# Reviewing changes to a minibinder against a Mucilaginibacter BT-3987-like protein

The target is a BT-3987-like N-terminal domain-containing protein from Mucilaginibacter: MKRNKFLNHILLACSVLVMFSACRKVPAGDLSNENPTAGTSYIGIPTGMENSNFFDPFTDIKTVNVFTVKKDAANNTDLKKPEKIVLTALPDAITKYNEKNGKSVELLPQSFYTLGTGADITQASSGNLTFAFASGDFSKDFIIKLNGSKLDLSKTYALAYKITSTDGLAIHAASKDTMYAFFSVKNKWDGVYQVTSGTMVDKTNAAFTHPNNWLAVYGISDNGSPTNGPMEYELRTISATQCVLYDNYIFGTVATPITTGTASDNISYYGSFGLILTFDPATNKVVSVTNYYGQPAGNTRYAQLDPSGANVYDPSSKTVTIKYNMCQPSVIADPPFVRTTWDEVWTYKGARE

The starting design is an 83-residue minibinder: MKEKAEKLQELFDKAAESGKPEDLEAFRAILKEIFGVDVTKEQLEKAAKKMYVEPDDPFVLRKLLFELVRQGVITKSAFKAAI

The site consists mostly of target loops. It offers aromatic surface at F208, F251, Y269, Y270 and Y293, acidic groups at D222 and D265, and basic ones at R301 and R339. The binder meets it with the loop around positions 52 to 59 and its fourth and fifth helices, and also touches the target's N-terminal helix at F6.

All structures and changes in binding described here come from computation, and none has been measured. Every change is made in the binder, and each candidate is built on and compared with the best design so far.

## Y52K and G72F

Binder Y52, in a loop, rests against target F208 and T260, with a backbone hydrogen bond to S268. G72, in another binder loop, only grazes target N223.

The pair is predicted to weaken binding greatly, and the candidate has no reliable placement on the target. Lysine gives up an aromatic contact, while phenylalanine may strain a turn that suits glycine. Either could be responsible.

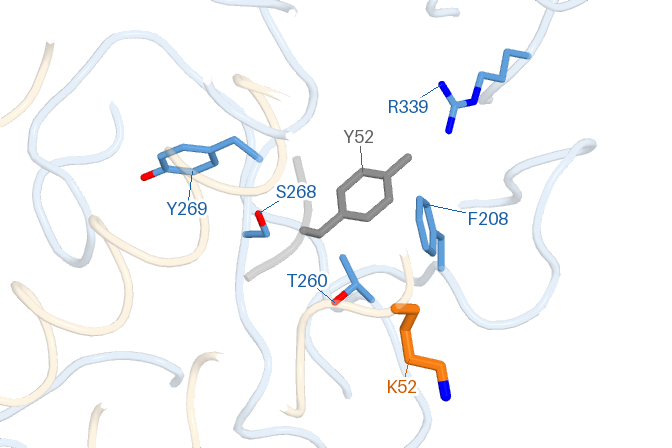
Y52K is overlaid on the earlier pose near target F208, T260 and S268, with the old side chain gray, the new one orange and target residues blue. The close-ups each come from a single predicted structure, whose polar contacts are dashed; only those that persist from model to model count as bonds in the text.

## K63I and V69L

Both positions lie in the binder's fourth helix. K63 lies against target F251 and hydrogen-bonds to S268 and the Y269 backbone, while V69 brushes I220, N223 and G224.

Predicted binding weakens sharply, leaving no trustworthy pose. Isoleucine cannot replace lysine's side-chain hydrogen bonds, a plausible cause, although V69L may contribute.

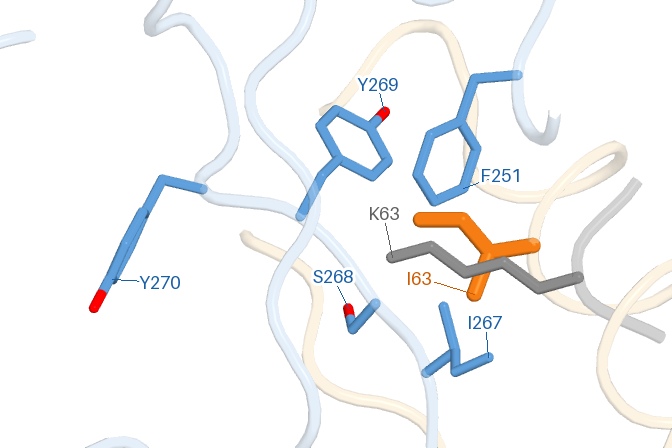
K63I is shown with target F251, S268 and Y269.

## D56W and T75Y

Binder loop residue D56 makes a backbone hydrogen bond to target S272. T75, just before the fifth helix, sits against target D222.

These changes are predicted to weaken binding severely, and the model cannot settle on a complex. Both put a large ring in place of a small polar group, which may crowd the interface or disturb the binder's local shape.

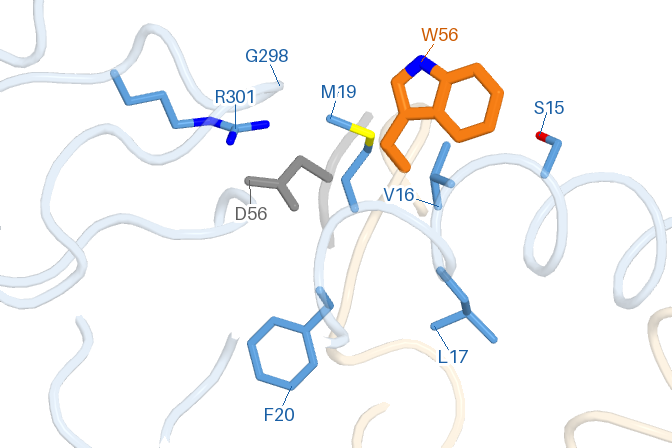
D56W is overlaid on the earlier pose near target G298 and R301.

## G19D and P55E

Binder G19, in the loop after the first helix, has no lasting contact with the target. P55, in the central loop, barely reaches target R301.

Together they are predicted to strengthen binding, and both are carried forward. D19 lies against target M1, K2 and R3, and the E55 backbone hydrogen-bonds to R301. The binder shifts, bringing its V60 onto target I10 and its I83 onto F251, while its K50 loses a salt bridge to D265. Added negative charge near basic target residues may help, as may freeing the backbone from proline, but the effects cannot be separated.

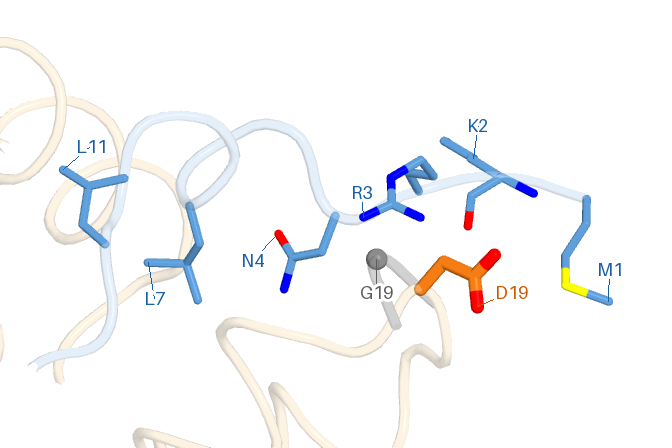
G19D is shown with target M1, K2 and R3.

## F59K and R70K

Binder loop residue F59 nestles among target T253, A255, Y269 and Y293. R70, in the fourth helix, hydrogen-bonds to the backbone of target S264, D265 and I267.

The candidate is predicted to weaken binding. In a shifted pose, K59 hydrogen-bonds to target T253 and Y293, and K70 keeps the bonds to D265 and I267 but loses S264. A flexible, charged chain may suit the tyrosine-lined patch less well than a ring, and lysine cannot spread hydrogen bonds as widely as arginine.

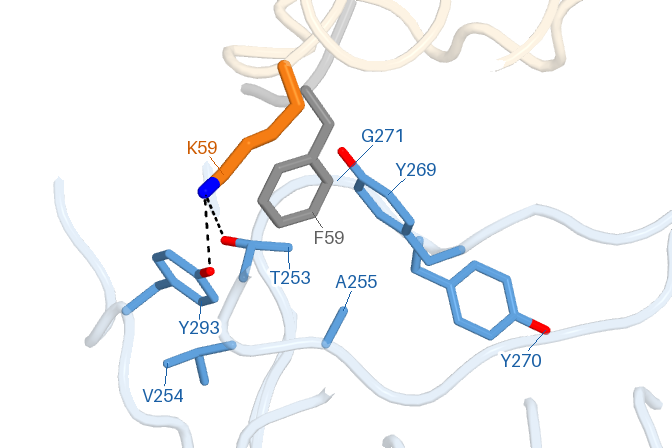
F59K is shown with target T253, A255, Y269 and Y293.

## D56N and R62G

Binder D56 now bonds to target S272 through both backbone and side chain, and touches G298 and N299. R62, in the fourth helix, hydrogen-bonds to target T253.

A large weakening of binding is predicted, with no dependable pose. Asparagine keeps aspartate's size but removes its charge. Glycine removes a hydrogen-bonding side chain and tends to destabilize helices, so both are credible causes.

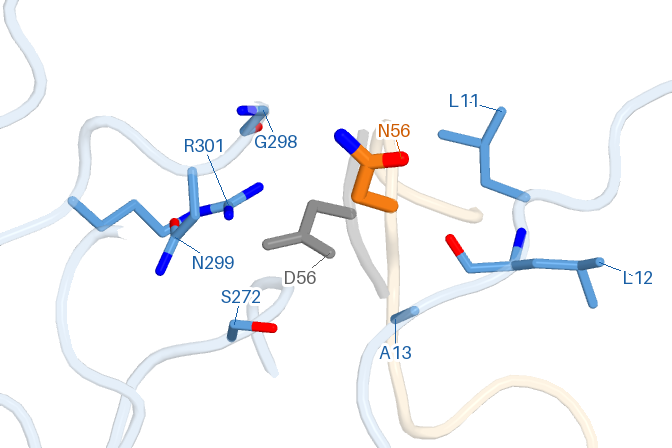
D56N is overlaid on the earlier pose near target S272, G298 and N299.

## D19G, E54D and E55H

Binder D19 touches the target's first residues, and the E55 backbone bonds to target R301. Neighboring binder E54 forms salt bridges with target R301 and R339, lies on Y270 and hydrogen-bonds to the G271 backbone.

The three changes are predicted to weaken binding substantially, and the binder's placement becomes uncertain. Aspartate may be too short to bridge the arginines, but the candidate also removes both recently added acids.

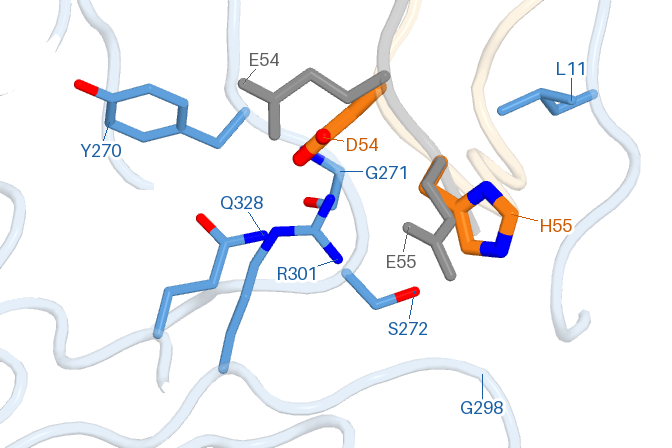
E54D and E55H are overlaid on the earlier pose near target Y270, G271 and R301.

## A16H and Y52V

Binder A16, in the first helix, skims target L7. Binder Y52 lies across target F208, I258, T260 and S268.

Predicted binding is essentially unchanged, and neither change is kept. H16 makes only glancing contacts. V52 leaves the F208 patch, touches target M1 and holds a backbone bond to S268, while the shifted binder gains hydrogen bonds from its E55 to target Q328 and S330. The ring at 52 thus appears dispensable here, perhaps because other contacts compensate.

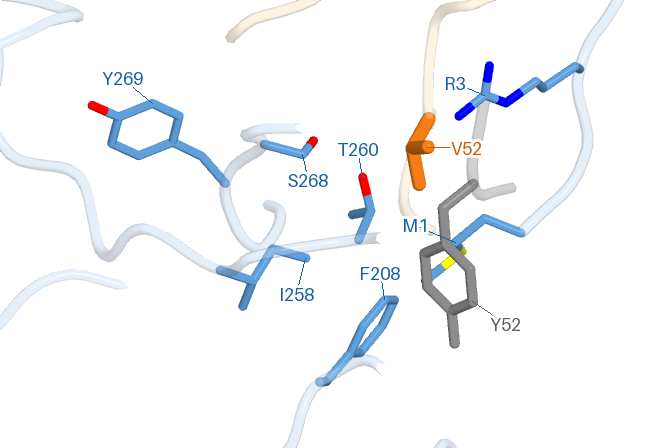
Y52V is shown with target M1, F208, I258, T260 and S268.

## Y52R and F66Y

Binder Y52 covers the target patch around F208. F66, in the binder's fourth helix, sits against hydrophobic target I220, I250 and F251.

This pair is predicted to weaken binding. The pose moves, and R52 gains a salt bridge to target D265 but leaves I258 and T260, while Y66 trades I220 for I267. Binder E54 and R62 lose their hydrogen bonds to target G271 and T253. Polar groups on these largely nonpolar surfaces may cost more than the salt bridge returns.

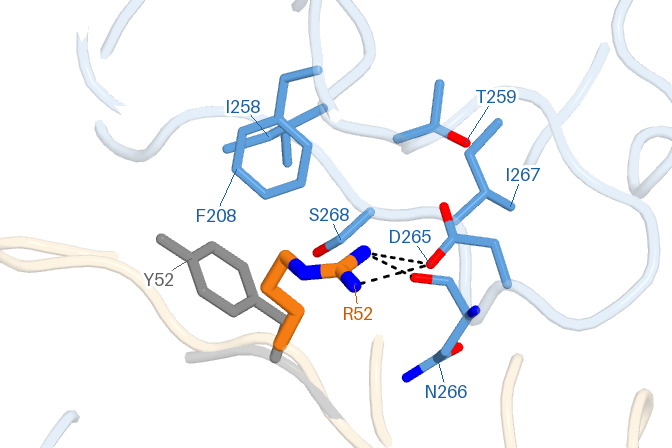
Y52R is shown in the new pose, with the old binder overlaid, near target F208, D265 and S268.

## E54R and S77Y

Binder E54 pairs with target R301 and R339. S77, early in the fifth helix, hydrogen-bonds to target D222 through backbone and side chain.

Binding is predicted to weaken drastically, and no convincing complex forms. Arginine at 54 would face like charges, and tyrosine is probably too long to reproduce serine's close bond.

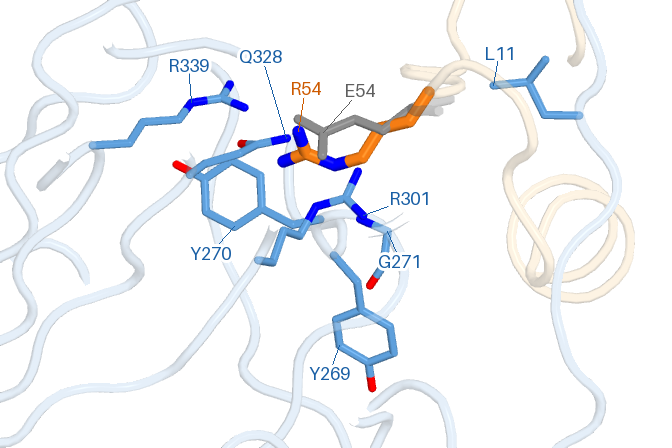
E54R is overlaid on the earlier pose near target Y270, R301 and R339.

## D19V and K63R

Binder D19 rests on target M1, K2 and R3. Binder K63 lies against target F251 and Y269 and bonds to the Y269 backbone.

The prediction is much weaker binding, without a reliable pose. Arginine preserves the charge at 63, but its broad tip may not fit where lysine's does. The loss of the acid at 19 is another possible cause.

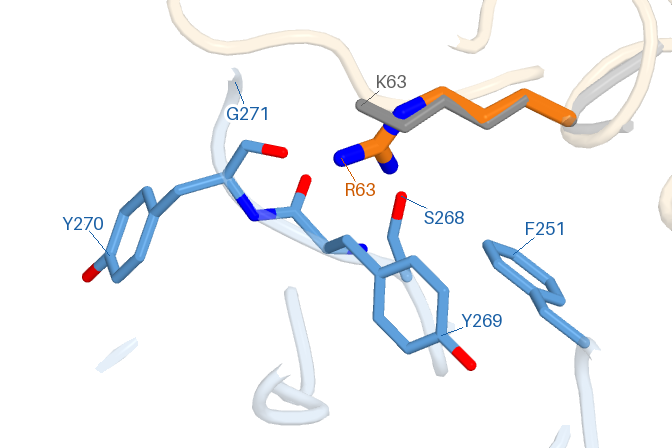
K63R is overlaid on the earlier pose near target F251, S268 and Y269.

## Y52D and R70K

Binder Y52 contacts target F208, I258 and T260, and binder R70 bonds along the target backbone at S264, D265 and I267.

These changes are predicted to weaken binding heavily, leaving the pose unresolved. The earlier candidate with R70K kept a pose, which casts suspicion on Y52D without isolating it. A short, charged group would be a poor match for the F208 patch.

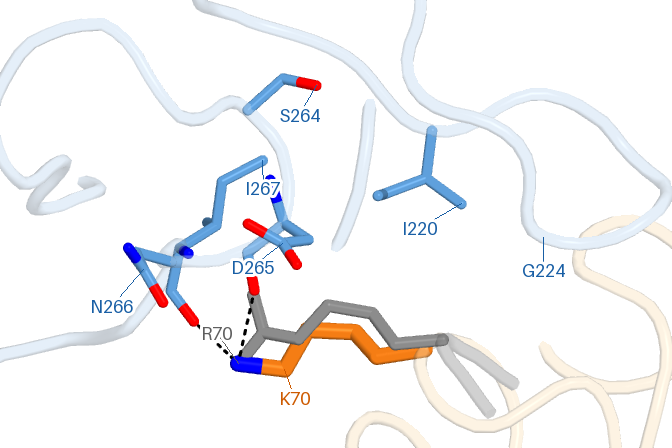
R70K is shown with target S264, D265, N266 and I267.

## E54K, R62K and K63L

Binder E54 bridges target R301 and R339, binder R62 bonds to target T253, and binder K63 bonds to the target's Y269 backbone.

Predicted binding again weakens greatly, with no credible placement. Charge reversal at 54 and removal of the amine at 63 could each disrupt the interface, so little can be inferred about R62K.

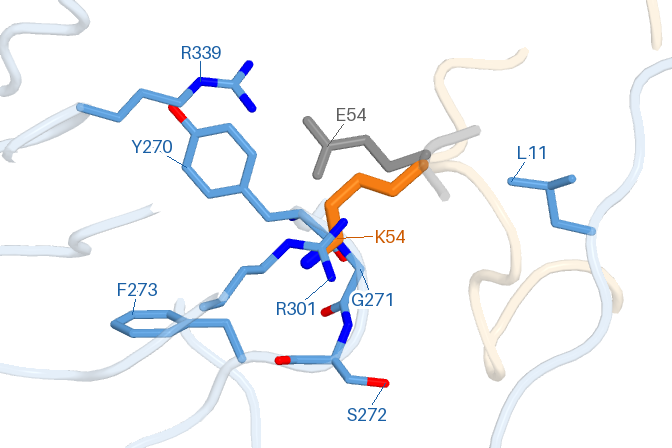
E54K is overlaid on the earlier pose near target Y270, R301 and R339.

## E55M and P58D

In the binder's central loop, the E55 backbone bonds to target R301, and P58 lies against target G271 and S272.

The pair is predicted to leave binding about the same and is not adopted. M55 keeps the backbone bond, suggesting that this contact needs no acidic side chain. D58 hydrogen-bonds to target S272 as binder D56 loses bonds to it in the shifted pose, which may be an even exchange.

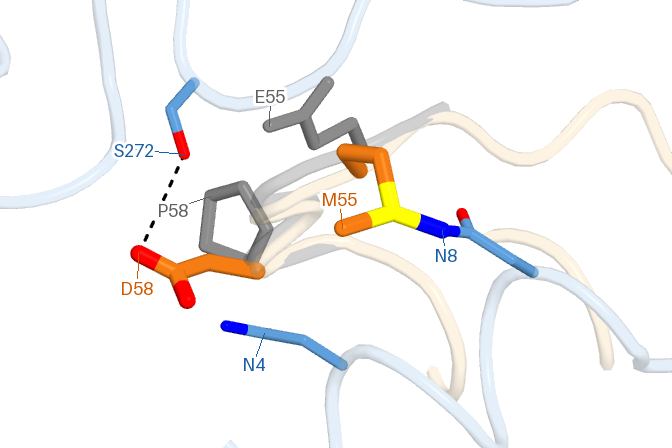
P58D and E55M are shown in the new pose, with the old binder overlaid, near target N4, N8 and S272.

## A5S, P21E and K76Y

Binder A5 and P21, in the first and second helices, make no consistent target contact. K76, in the fifth helix, touches target I220 and D222, bonding to the I220 backbone and, through its own backbone, to D222.

This candidate is predicted to strengthen binding, and all three changes are carried forward. S5 stays clear of the target, E21 forms a salt bridge with target R3, and Y76 lies on I220 and hydrogen-bonds to the Y249 backbone. Tyrosine plausibly suits a nonpolar surface edged by exposed backbone, although the salt bridge may share the credit.

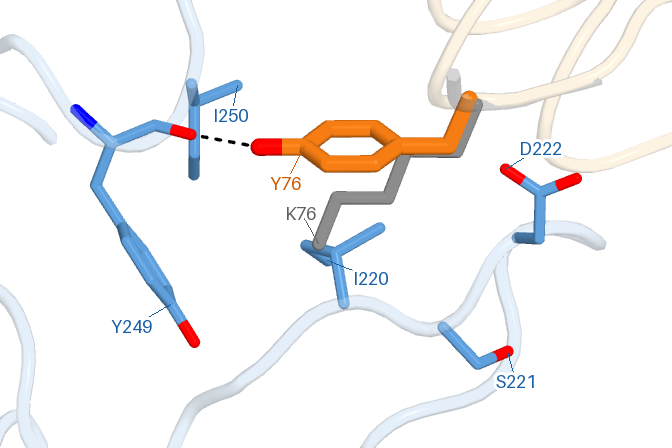
K76Y is shown in the new pose, with the old binder overlaid, near target I220, D222 and Y249.

## A15F and E54Q

Binder A15, in the first helix, lightly touches target N4. Binder E54 still makes its salt bridges to target R301 and R339.

The changes are predicted to weaken binding by a wide margin. F15 gains contact with target N4 and F6. Q54 stays on Y270 and hydrogen-bonds to R301, but the salt bridges and the G271 bond disappear. Since glutamine is nearly glutamate's shape, the missing charge is the likeliest explanation, though F15 is not tested alone.

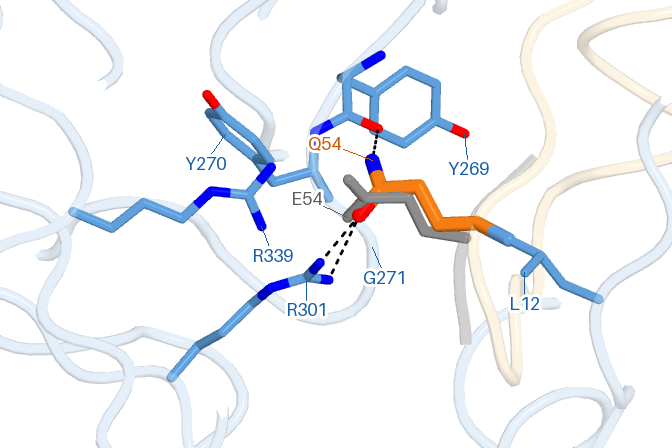
E54Q is shown with target Y270, G271, R301 and R339.

## F59H and I83T

Binder F59 contacts target F251, T253, A255, Y269 and Y293. I83, the binder's last residue, rests on target F251.

Stronger binding is predicted, and both changes are kept. H59 stays against target T253, Y269 and Y293 and adds a hydrogen bond to Y269, while T83 makes no lasting contact. The pose shifts, extending binder Y52 onto target Y269 and Y270. Unlike lysine, histidine combines hydrogen bonding with a flat ring, which may suit this patch, but I83T could also matter.

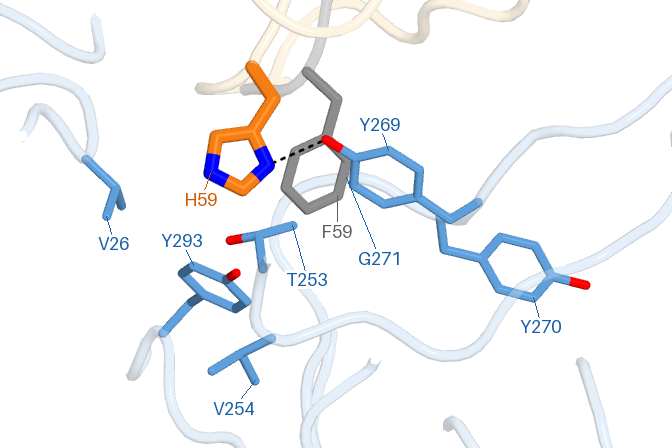
F59H is shown with target T253, Y269 and Y293.

## The resulting design

The best design overall carries A5S, G19D, P21E, P55E, F59H, K76Y and I83T: MKEKSEKLQELFDKAAESDKEEDLEAFRAILKEIFGVDVTKEQLEKAAKKMYVEEDDPHVLRKLLFELVRQGVITYSAFKAAT

It is predicted to bind far more strongly than the starting design, with a confidently modelled interface.

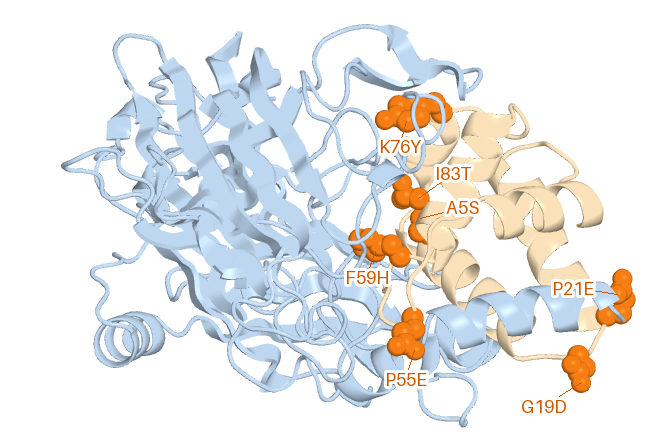
The final complex shows the target in pale blue, the binder in pale orange and the side chains that differ from the start as orange spheres.

## What the predictions favor against this target

The clearest preference is for glutamate at binder 54, facing target R301 and R339. Every candidate that shortens, neutralizes or reverses it has much weaker predicted binding. The same holds for replacing binder K63, whose amine reaches the target's Y269 backbone. Because changes always come in groups, these remain inferences.

The predictions also favor binder rings at 59 and 76: histidine against target Y269 and Y293, and tyrosine against I220 with its hydroxyl near the Y249 backbone. Binder F66 covers target I220, I250 and F251, and Y52 covers the F208 patch. Valine at 52 is tolerated in one combination, whereas all candidates with a charge there fare worse.

Around this core, the favored binder keeps R62 and R70 for hydrogen bonds to the target backbone, D56 beside target G298 and N299, and small polar T75 and S77 at target D222. Bulky replacements at 56, 75 and 77, glycine at 62 and lysine at 70 appear only in candidates with weaker predicted binding and are best avoided. Binder positions 55 and 58 look more forgiving. Acids at 19 and 21 accompany predicted gains, but their contacts with the target's N-terminus vary between poses and are a less secure basis for design.